# Nanobody variants against a DUF192 domain-containing protein

The target is a DUF192 domain-containing protein from Candidatus Parvarchaeota.

Target sequence: MKERCDFYKNRKIIAKEVKYCRSFSSKVLGLMFTSSPGQGAFLPDVKDIHMNFVRFELRVIWLDKNFKVVHQTIARKWRLYNGPEEAQHVLELPVDKRYNIKVGDKLEIKIYGNKK

Starting nanobody: QVQLQESGGGLVQAGGSLRLSCTTSGFTSSLSSMSWFRQAPGEEREFVGAIIWYGGNTYYADSVKGRFTISRDNAKNTFYLQMNSLKTEDTAVYYCAALVWWRGEKNGLRFDTYWGQGTQVTVSS

All structures and outcomes here are computed predictions, and none has been checked at the bench.

## Asparagine in place of Gly55

The predicted verdict on asparagine in place of the binder's Gly55 is that it is inconsequential. Neither residue keeps a lasting contact with the target from this CDR2 position. Contacts do reshuffle elsewhere: for example, binder Ile52 trades target Phe53 for Leu29, and binder Tyr54 meets target Ser25. With no net benefit, the starting nanobody remains the template, meaning the best design so far and the one that receives the next mutation.

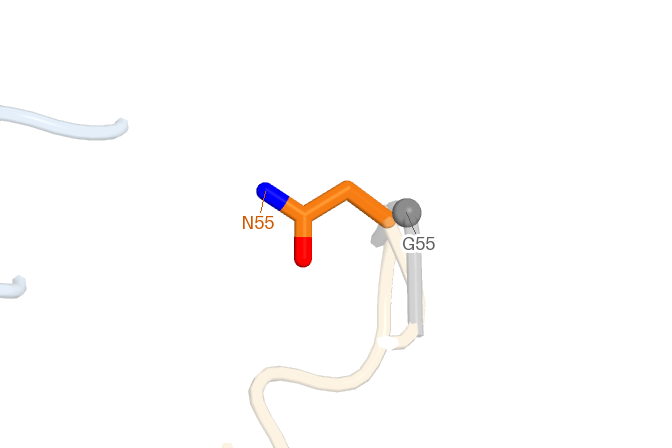
Asparagine in place of binder Gly55, with the old residue (gray) overlaid on the new pose and side chain (orange); target residues, blue in close-ups, are too distant to appear here. Throughout, dashed lines are the polar contacts of just the one model drawn; only those that persist from model to model count as bonds in the text.

## Arginine in place of Gly108

Once arginine is in place of the binder's Gly108, affinity is predicted to be higher. This CDR3 glycine only grazes target Asp45 and Lys47. Arginine lies against target Lys47 and Gln88, forms a salt bridge with Glu85, and hydrogen-bonds to the backbone of Glu85 and Ala87.

Its long, positively tipped side chain seems well suited to a loop offering both an acid and backbone carbonyls. Binder Leu109 gives up a backbone hydrogen bond to target Asp48, apparently an affordable loss. Arg108 goes into the template.

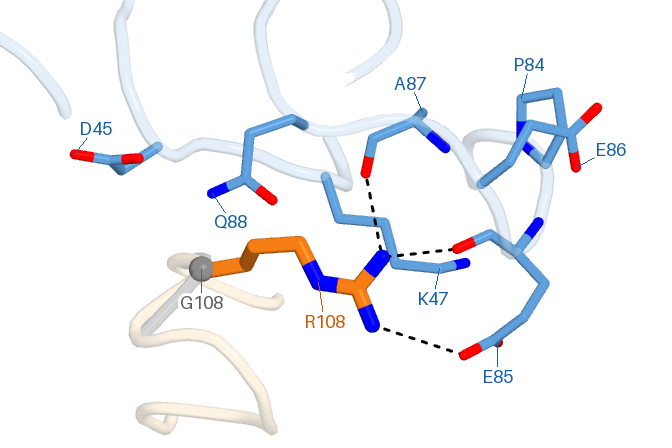
Arginine in place of binder Gly108, with target Asp45, Lys47 and the stretch from Pro84 to Gln88.

## Isoleucine in place of Tyr54

Isoleucine in place of the binder's Tyr54 is flagged as a possible no-op for predicted affinity. Neither the aromatic ring nor its branched replacement engages the target consistently from this spot in CDR2, so there is probably little to gain or lose. The template keeps tyrosine.

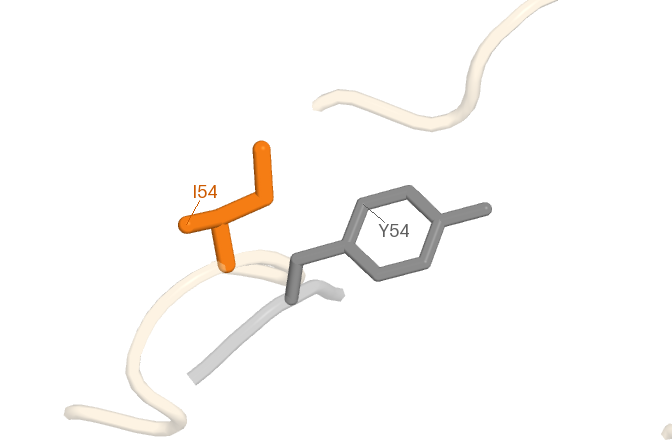
Isoleucine in place of binder Tyr54, with no target residue near enough to show.

## Threonine in place of Phe111

With threonine in place of its Phe111, this binder is expected to hold the target far less tightly. The CDR3 phenylalanine rests against target Val28 in a helix and Asp48 and His50 in a strand, with backbone hydrogen bonds to Asp48 and Asn82. The variant cannot be placed reliably on the target, so its contacts are unknown. Threonine is probably too small to span helix and strand as the ring does, and Phe111 stays.

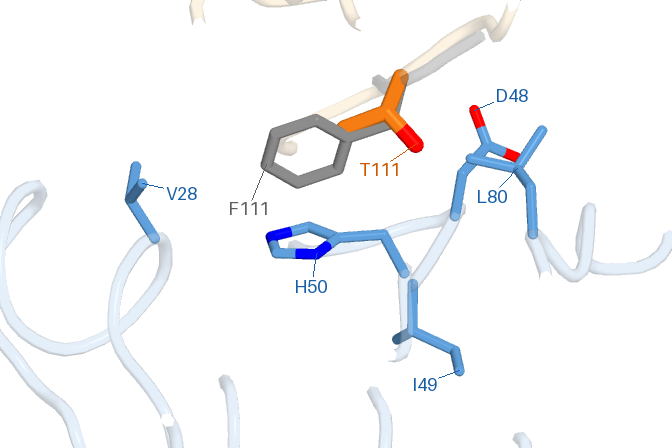
Threonine in place of binder Phe111, overlaid on the template's pose beside target Val28, Asp48, Ile49, His50 and Leu80.

## Histidine in place of Arg108

For this binder, histidine in place of Arg108 severely hinders predicted binding. No dependable binding arrangement emerges for the variant. Histidine is shorter than arginine and mostly uncharged at neutral pH, so it is unlikely to reproduce the salt bridge to target Glu85 along with the hydrogen bonds to that loop. Its ring may also fit poorly here. The template retains arginine.

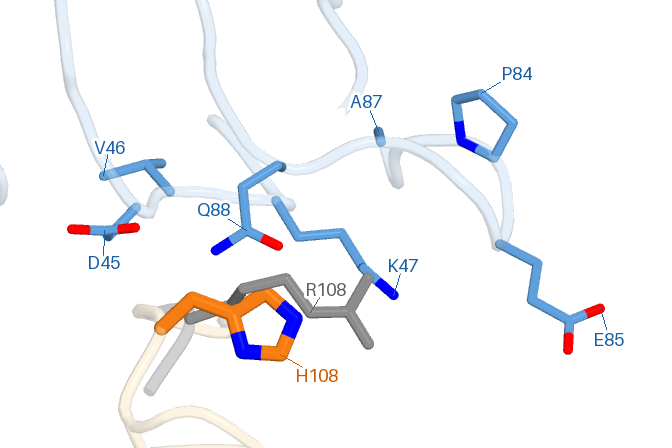
Histidine in place of binder Arg108, among target residues including Asp45, Lys47, Glu85 and Gln88.

## Tyrosine in place of Thr113

The variant with tyrosine in place of the binder's Thr113 gets a neutral computed verdict. The CDR3 threonine just brushes target Leu80, whereas tyrosine leans on it and hydrogen-bonds to target Asn52. Meanwhile, the binder's framework Phe37 loses contact with target Trp78. Those changes may cancel, a reminder to look beyond the mutated residue. The mutation is not carried forward.

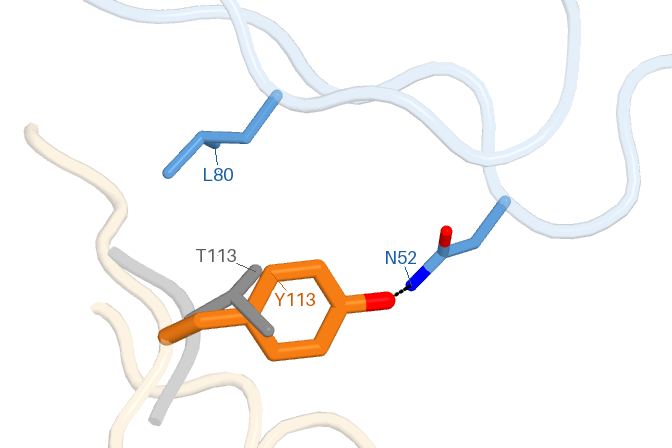
Tyrosine in place of binder Thr113, next to target Asn52 and Leu80.

## Isoleucine in place of Ser35

Once isoleucine stands in place of the binder's Ser35, modelled affinity is lower. Serine at this CDR1 position has no consistent partner on the target. Isoleucine reaches target Phe53, but the nanobody settles into a different position: binder Ala50 loses that same Phe53, and binder Phe111 loses target Val28.

New contacts appear too, including binder Leu31 with target Phe24 and binder Trp101 with target Val28. The extra bulk seems to disturb a better arrangement than it creates, so the template keeps Ser35.

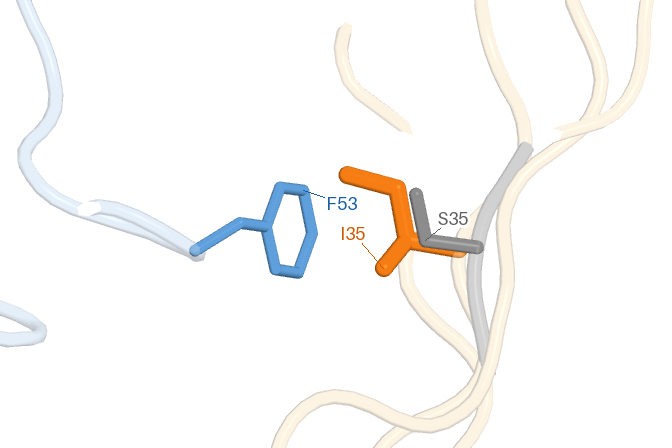
Isoleucine in place of binder Ser35 near target Phe53, with the template superimposed on the new pose.

## Proline in place of Arg108

Proline in place of the binder's Arg108 raises a flag for a large predicted affinity loss. The modelled complex is too uncertain to read contacts from. Proline has neither the charge nor the hydrogen-bond donors that arginine presents to target Glu85 and Ala87. It also restricts the backbone, which could distort CDR3 in a way the original glycine does not. Arg108 stays.

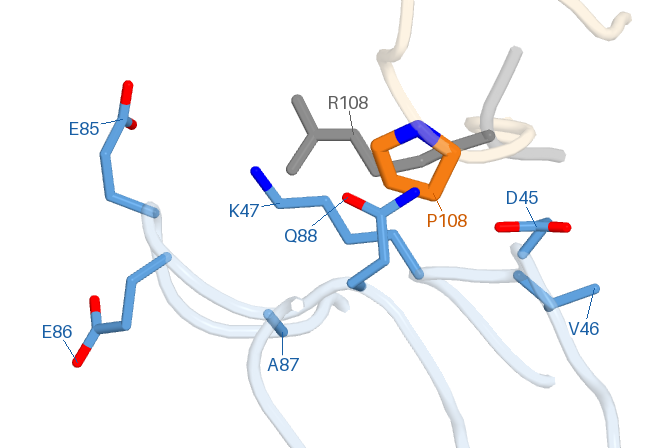
Proline in place of binder Arg108, with target Asp45 to Lys47 and Glu85 to Gln88.

## Glutamate in place of Arg110

With glutamate in place of its Arg110, the binder is predicted to bind less tightly. This CDR3 arginine lies against two oppositely charged target residues, Lys47 and Asp48, and forms a salt bridge with the aspartate. Glutamate still touches Lys47 but makes no salt bridge to it, and now puts a negative charge beside Asp48. Binder Arg108 also loses its packing against target Gln88.

Pairing with Asp48 appears to matter more than relieving repulsion from Lys47. The template keeps Arg110.

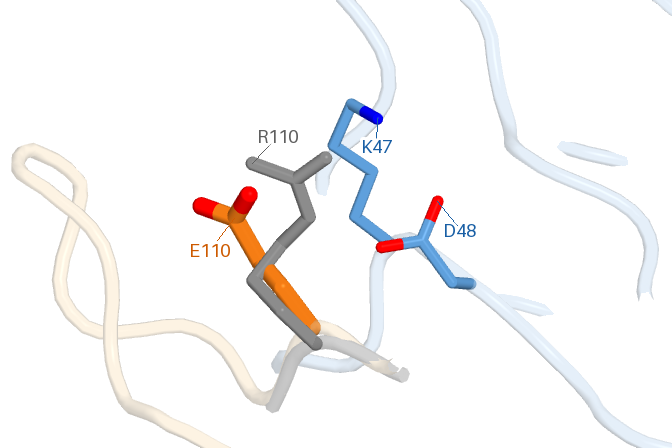
Glutamate in place of binder Arg110, beside target Lys47 and Asp48.

## Leucine in place of Ser33

For this binder, leucine in place of Ser33 is computed to hinder binding. In the template, this CDR1 serine makes only glancing contact with target Asn52 and Phe53. Leucine presses against Phe53, while binder Trp101 picks up target Val28 and His50, and binder Phe111 exchanges target Val28 for Ile49. As at position 35, added bulk near Phe53 may unsettle the way CDR3 sits. Serine is retained.

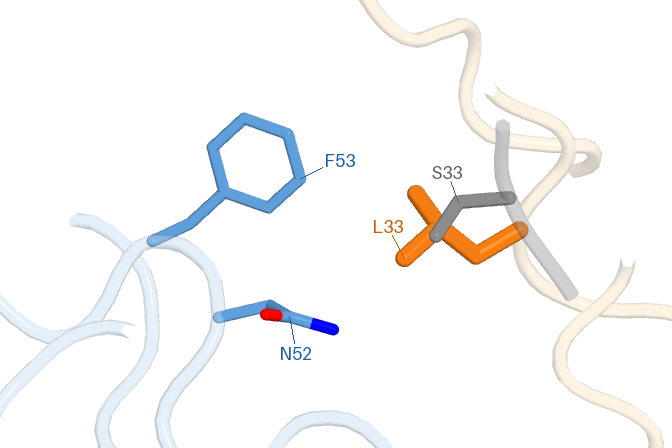
Leucine in place of binder Ser33, with target Asn52 and Phe53.

## Isoleucine in place of Ser32

The predicted verdict on isoleucine in place of the binder's Ser32 is that it is beneficial. Serine makes no lasting target contact from this CDR1 position, but isoleucine reaches Val28 on the target helix. Binder Ala50 also gains target Trp78, and binder Phe111 adds target Ile49 while keeping Val28. Covering a nonpolar valine without displacing the phenylalanine is a plausible source of the gain. Ile32 joins Arg108 in the template.

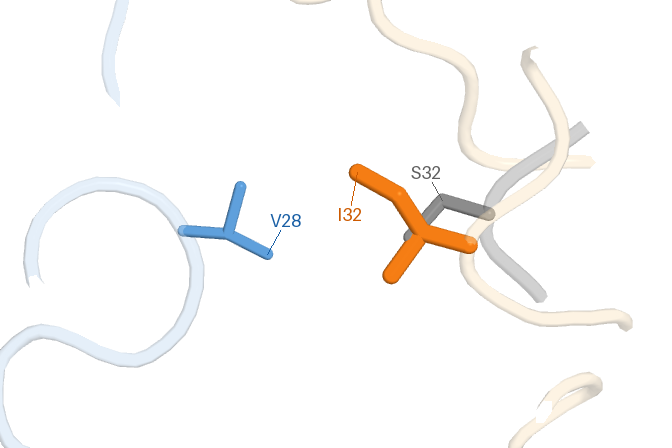
Isoleucine in place of binder Ser32, next to target Val28.

## Serine in place of Ile52

Once serine is in place of the binder's Ile52, affinity is expected to rise. The CDR2 isoleucine touches target Phe33 and Phe53, and serine keeps only Phe53. Its neighbours adjust: binder Asn57 now meets target Phe33, while binder Tyr59 leaves Phe33 and gains target Trp78.

A smaller residue may let CDR2 settle more comfortably against these aromatic rings, although the contacts alone do not establish why it helps. Ser52 is carried forward.

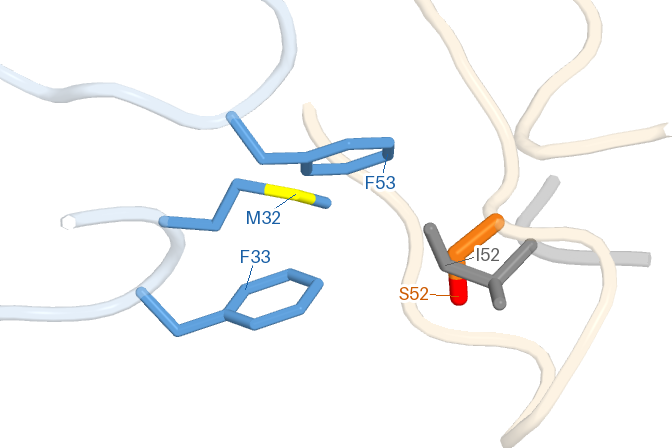
Serine in place of binder Ile52, with target Met32, Phe33 and Phe53.

## Asparagine in place of Gly55, alongside Ser52

On the updated template, asparagine in place of the binder's Gly55 is flagged as probably making no difference to computed affinity. This time asparagine reaches target Phe33, where glycine has no regular contact. Binder Ser52 also gains Phe33 and binder Tyr54 meets target Leu29, but binder Asn57 loses Phe33. It looks largely like a redistribution around the same ring, and the template keeps glycine.

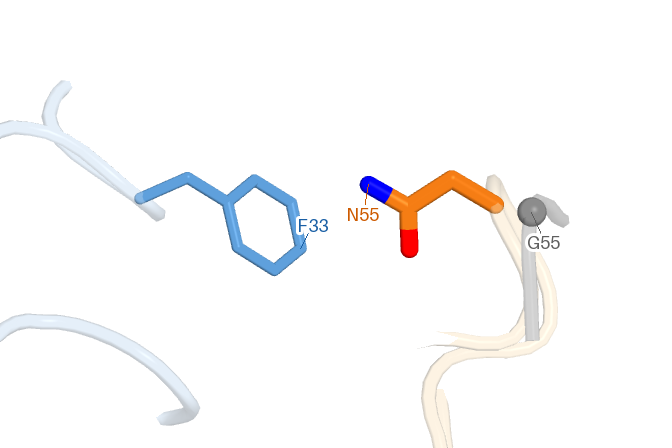
Asparagine in place of binder Gly55, beside target Phe33.

## Isoleucine in place of Tyr54, alongside Ser52

With isoleucine in place of its Tyr54, the binder is predicted to bind about as tightly as the template. Even with serine now two positions away, neither side chain finds a stable partner on the target. That matches the earlier comparison, and Tyr54 stays.

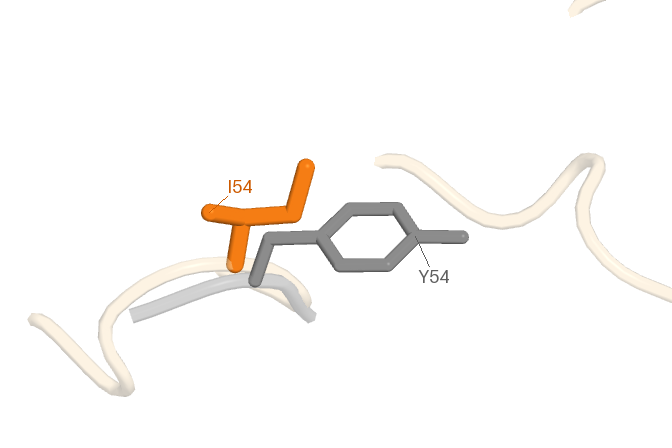
Isoleucine in place of binder Tyr54, with the target too far away to be drawn.

## Tyrosine in place of Lys106

For this binder, tyrosine in place of Lys106 is modelled as binding-neutral. Both residues make a backbone hydrogen bond from CDR3 to target Gln88. A main-chain interaction can survive a big change in side-chain chemistry, which likely explains why swapping a charge for a ring matters so little. The template is unchanged.

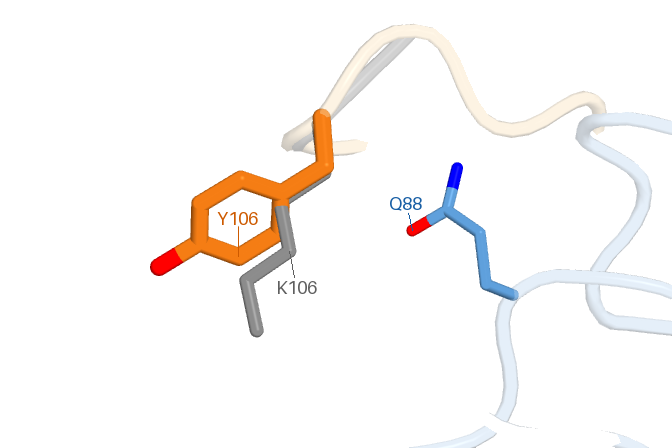
Tyrosine in place of binder Lys106, next to target Gln88.

## Asparagine in place of Phe111

The variant with asparagine in place of the binder's Phe111 comes out as detrimental in the prediction. Asparagine keeps the backbone hydrogen bond to target Asp48, adds one to Asn82, and sits against Asp48 and Leu80. However, the ring's contacts with target Val28, Ile49 and His50 are gone.

Gains elsewhere, including binder Ile32 against target Met32 and His50, do not make up the difference. Together with the threonine variant, this suggests that the site needs a large hydrophobic side chain. Phe111 is retained.

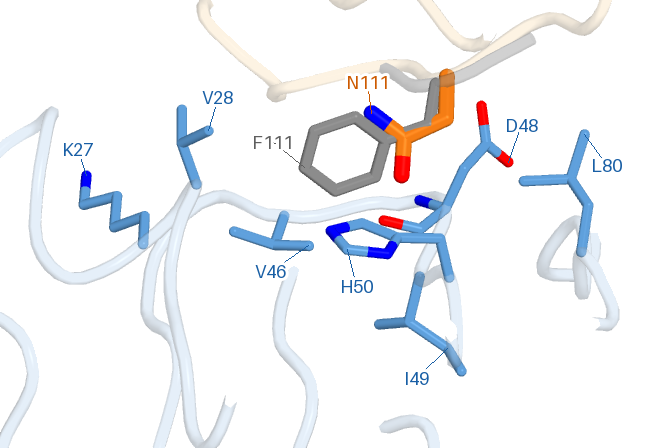
Asparagine in place of binder Phe111, among target residues including Val28, Asp48, Ile49, His50 and Leu80.

## Proline in place of Ile32

Once proline is in place of the binder's Ile32, predicted affinity falls. Both residues touch target Val28, so that contact alone does not explain the drop. Binder Phe111 loses target Ile49 while gaining a backbone hydrogen bond to target Asn82. Proline may cover the valine less well or constrain CDR1 unfavorably. The template keeps isoleucine.

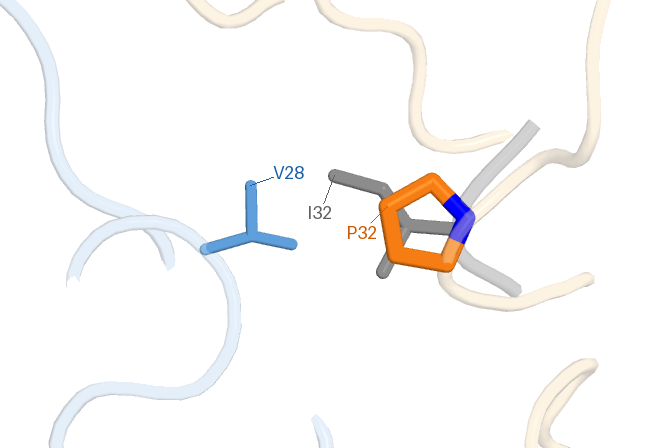
Proline in place of binder Ile32, beside target Val28.

## The resulting design and what the target wants

The best design in the series carries isoleucine in place of Ser32, serine in place of Ile52 and arginine in place of Gly108. It is predicted to bind far better than the starting nanobody, and its interface is modelled with confidence.

Final sequence: QVQLQESGGGLVQAGGSLRLSCTTSGFTSSLISMSWFRQAPGEEREFVGAISWYGGNTYYADSVKGRFTISRDNAKNTFYLQMNSLKTEDTAVYYCAALVWWRGEKNRLRFDTYWGQGTQVTVSS

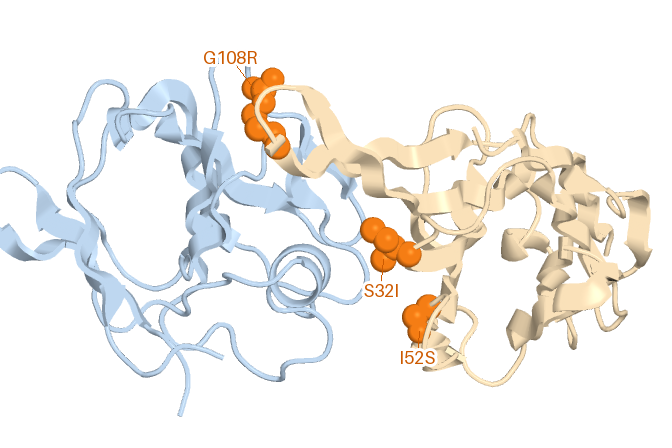
The whole final complex, with the target in pale blue, the binder in pale orange and the side chains that differ from the start as orange spheres.

The predictions favor an interface carried mainly by CDR3. Binder position 108 wants arginine's reach, charge and hydrogen-bond donors for the target loop around Glu85. Position 110 favors a positive partner for target Asp48, despite the adjacent Lys47, and position 111 favors a large hydrophobic ring between target Val28 and the strand from Asp48 to His50. Binder Leu109 pairs its backbone with target Asp45 and Lys47 and, like binder Trp101 and Arg103, contacts target Phe24, although no variant probes these positions.

Outside CDR3, the models prefer a branched hydrophobic side chain at binder position 32, facing target Val28. They favor small residues at binder positions 33, 35 and 52, near target Phe53, with binder Phe47, Ala50 and Tyr59 covering target Trp78. Binder positions 54, 55, 106 and 113 tolerate the mutations tried but gain nothing from them.

The predictions argue against histidine or proline at binder position 108, a negative charge at 110, small polar residues at 111, proline at 32, and added hydrophobic bulk at 33 or 35, even when that bulk makes a new contact with the target.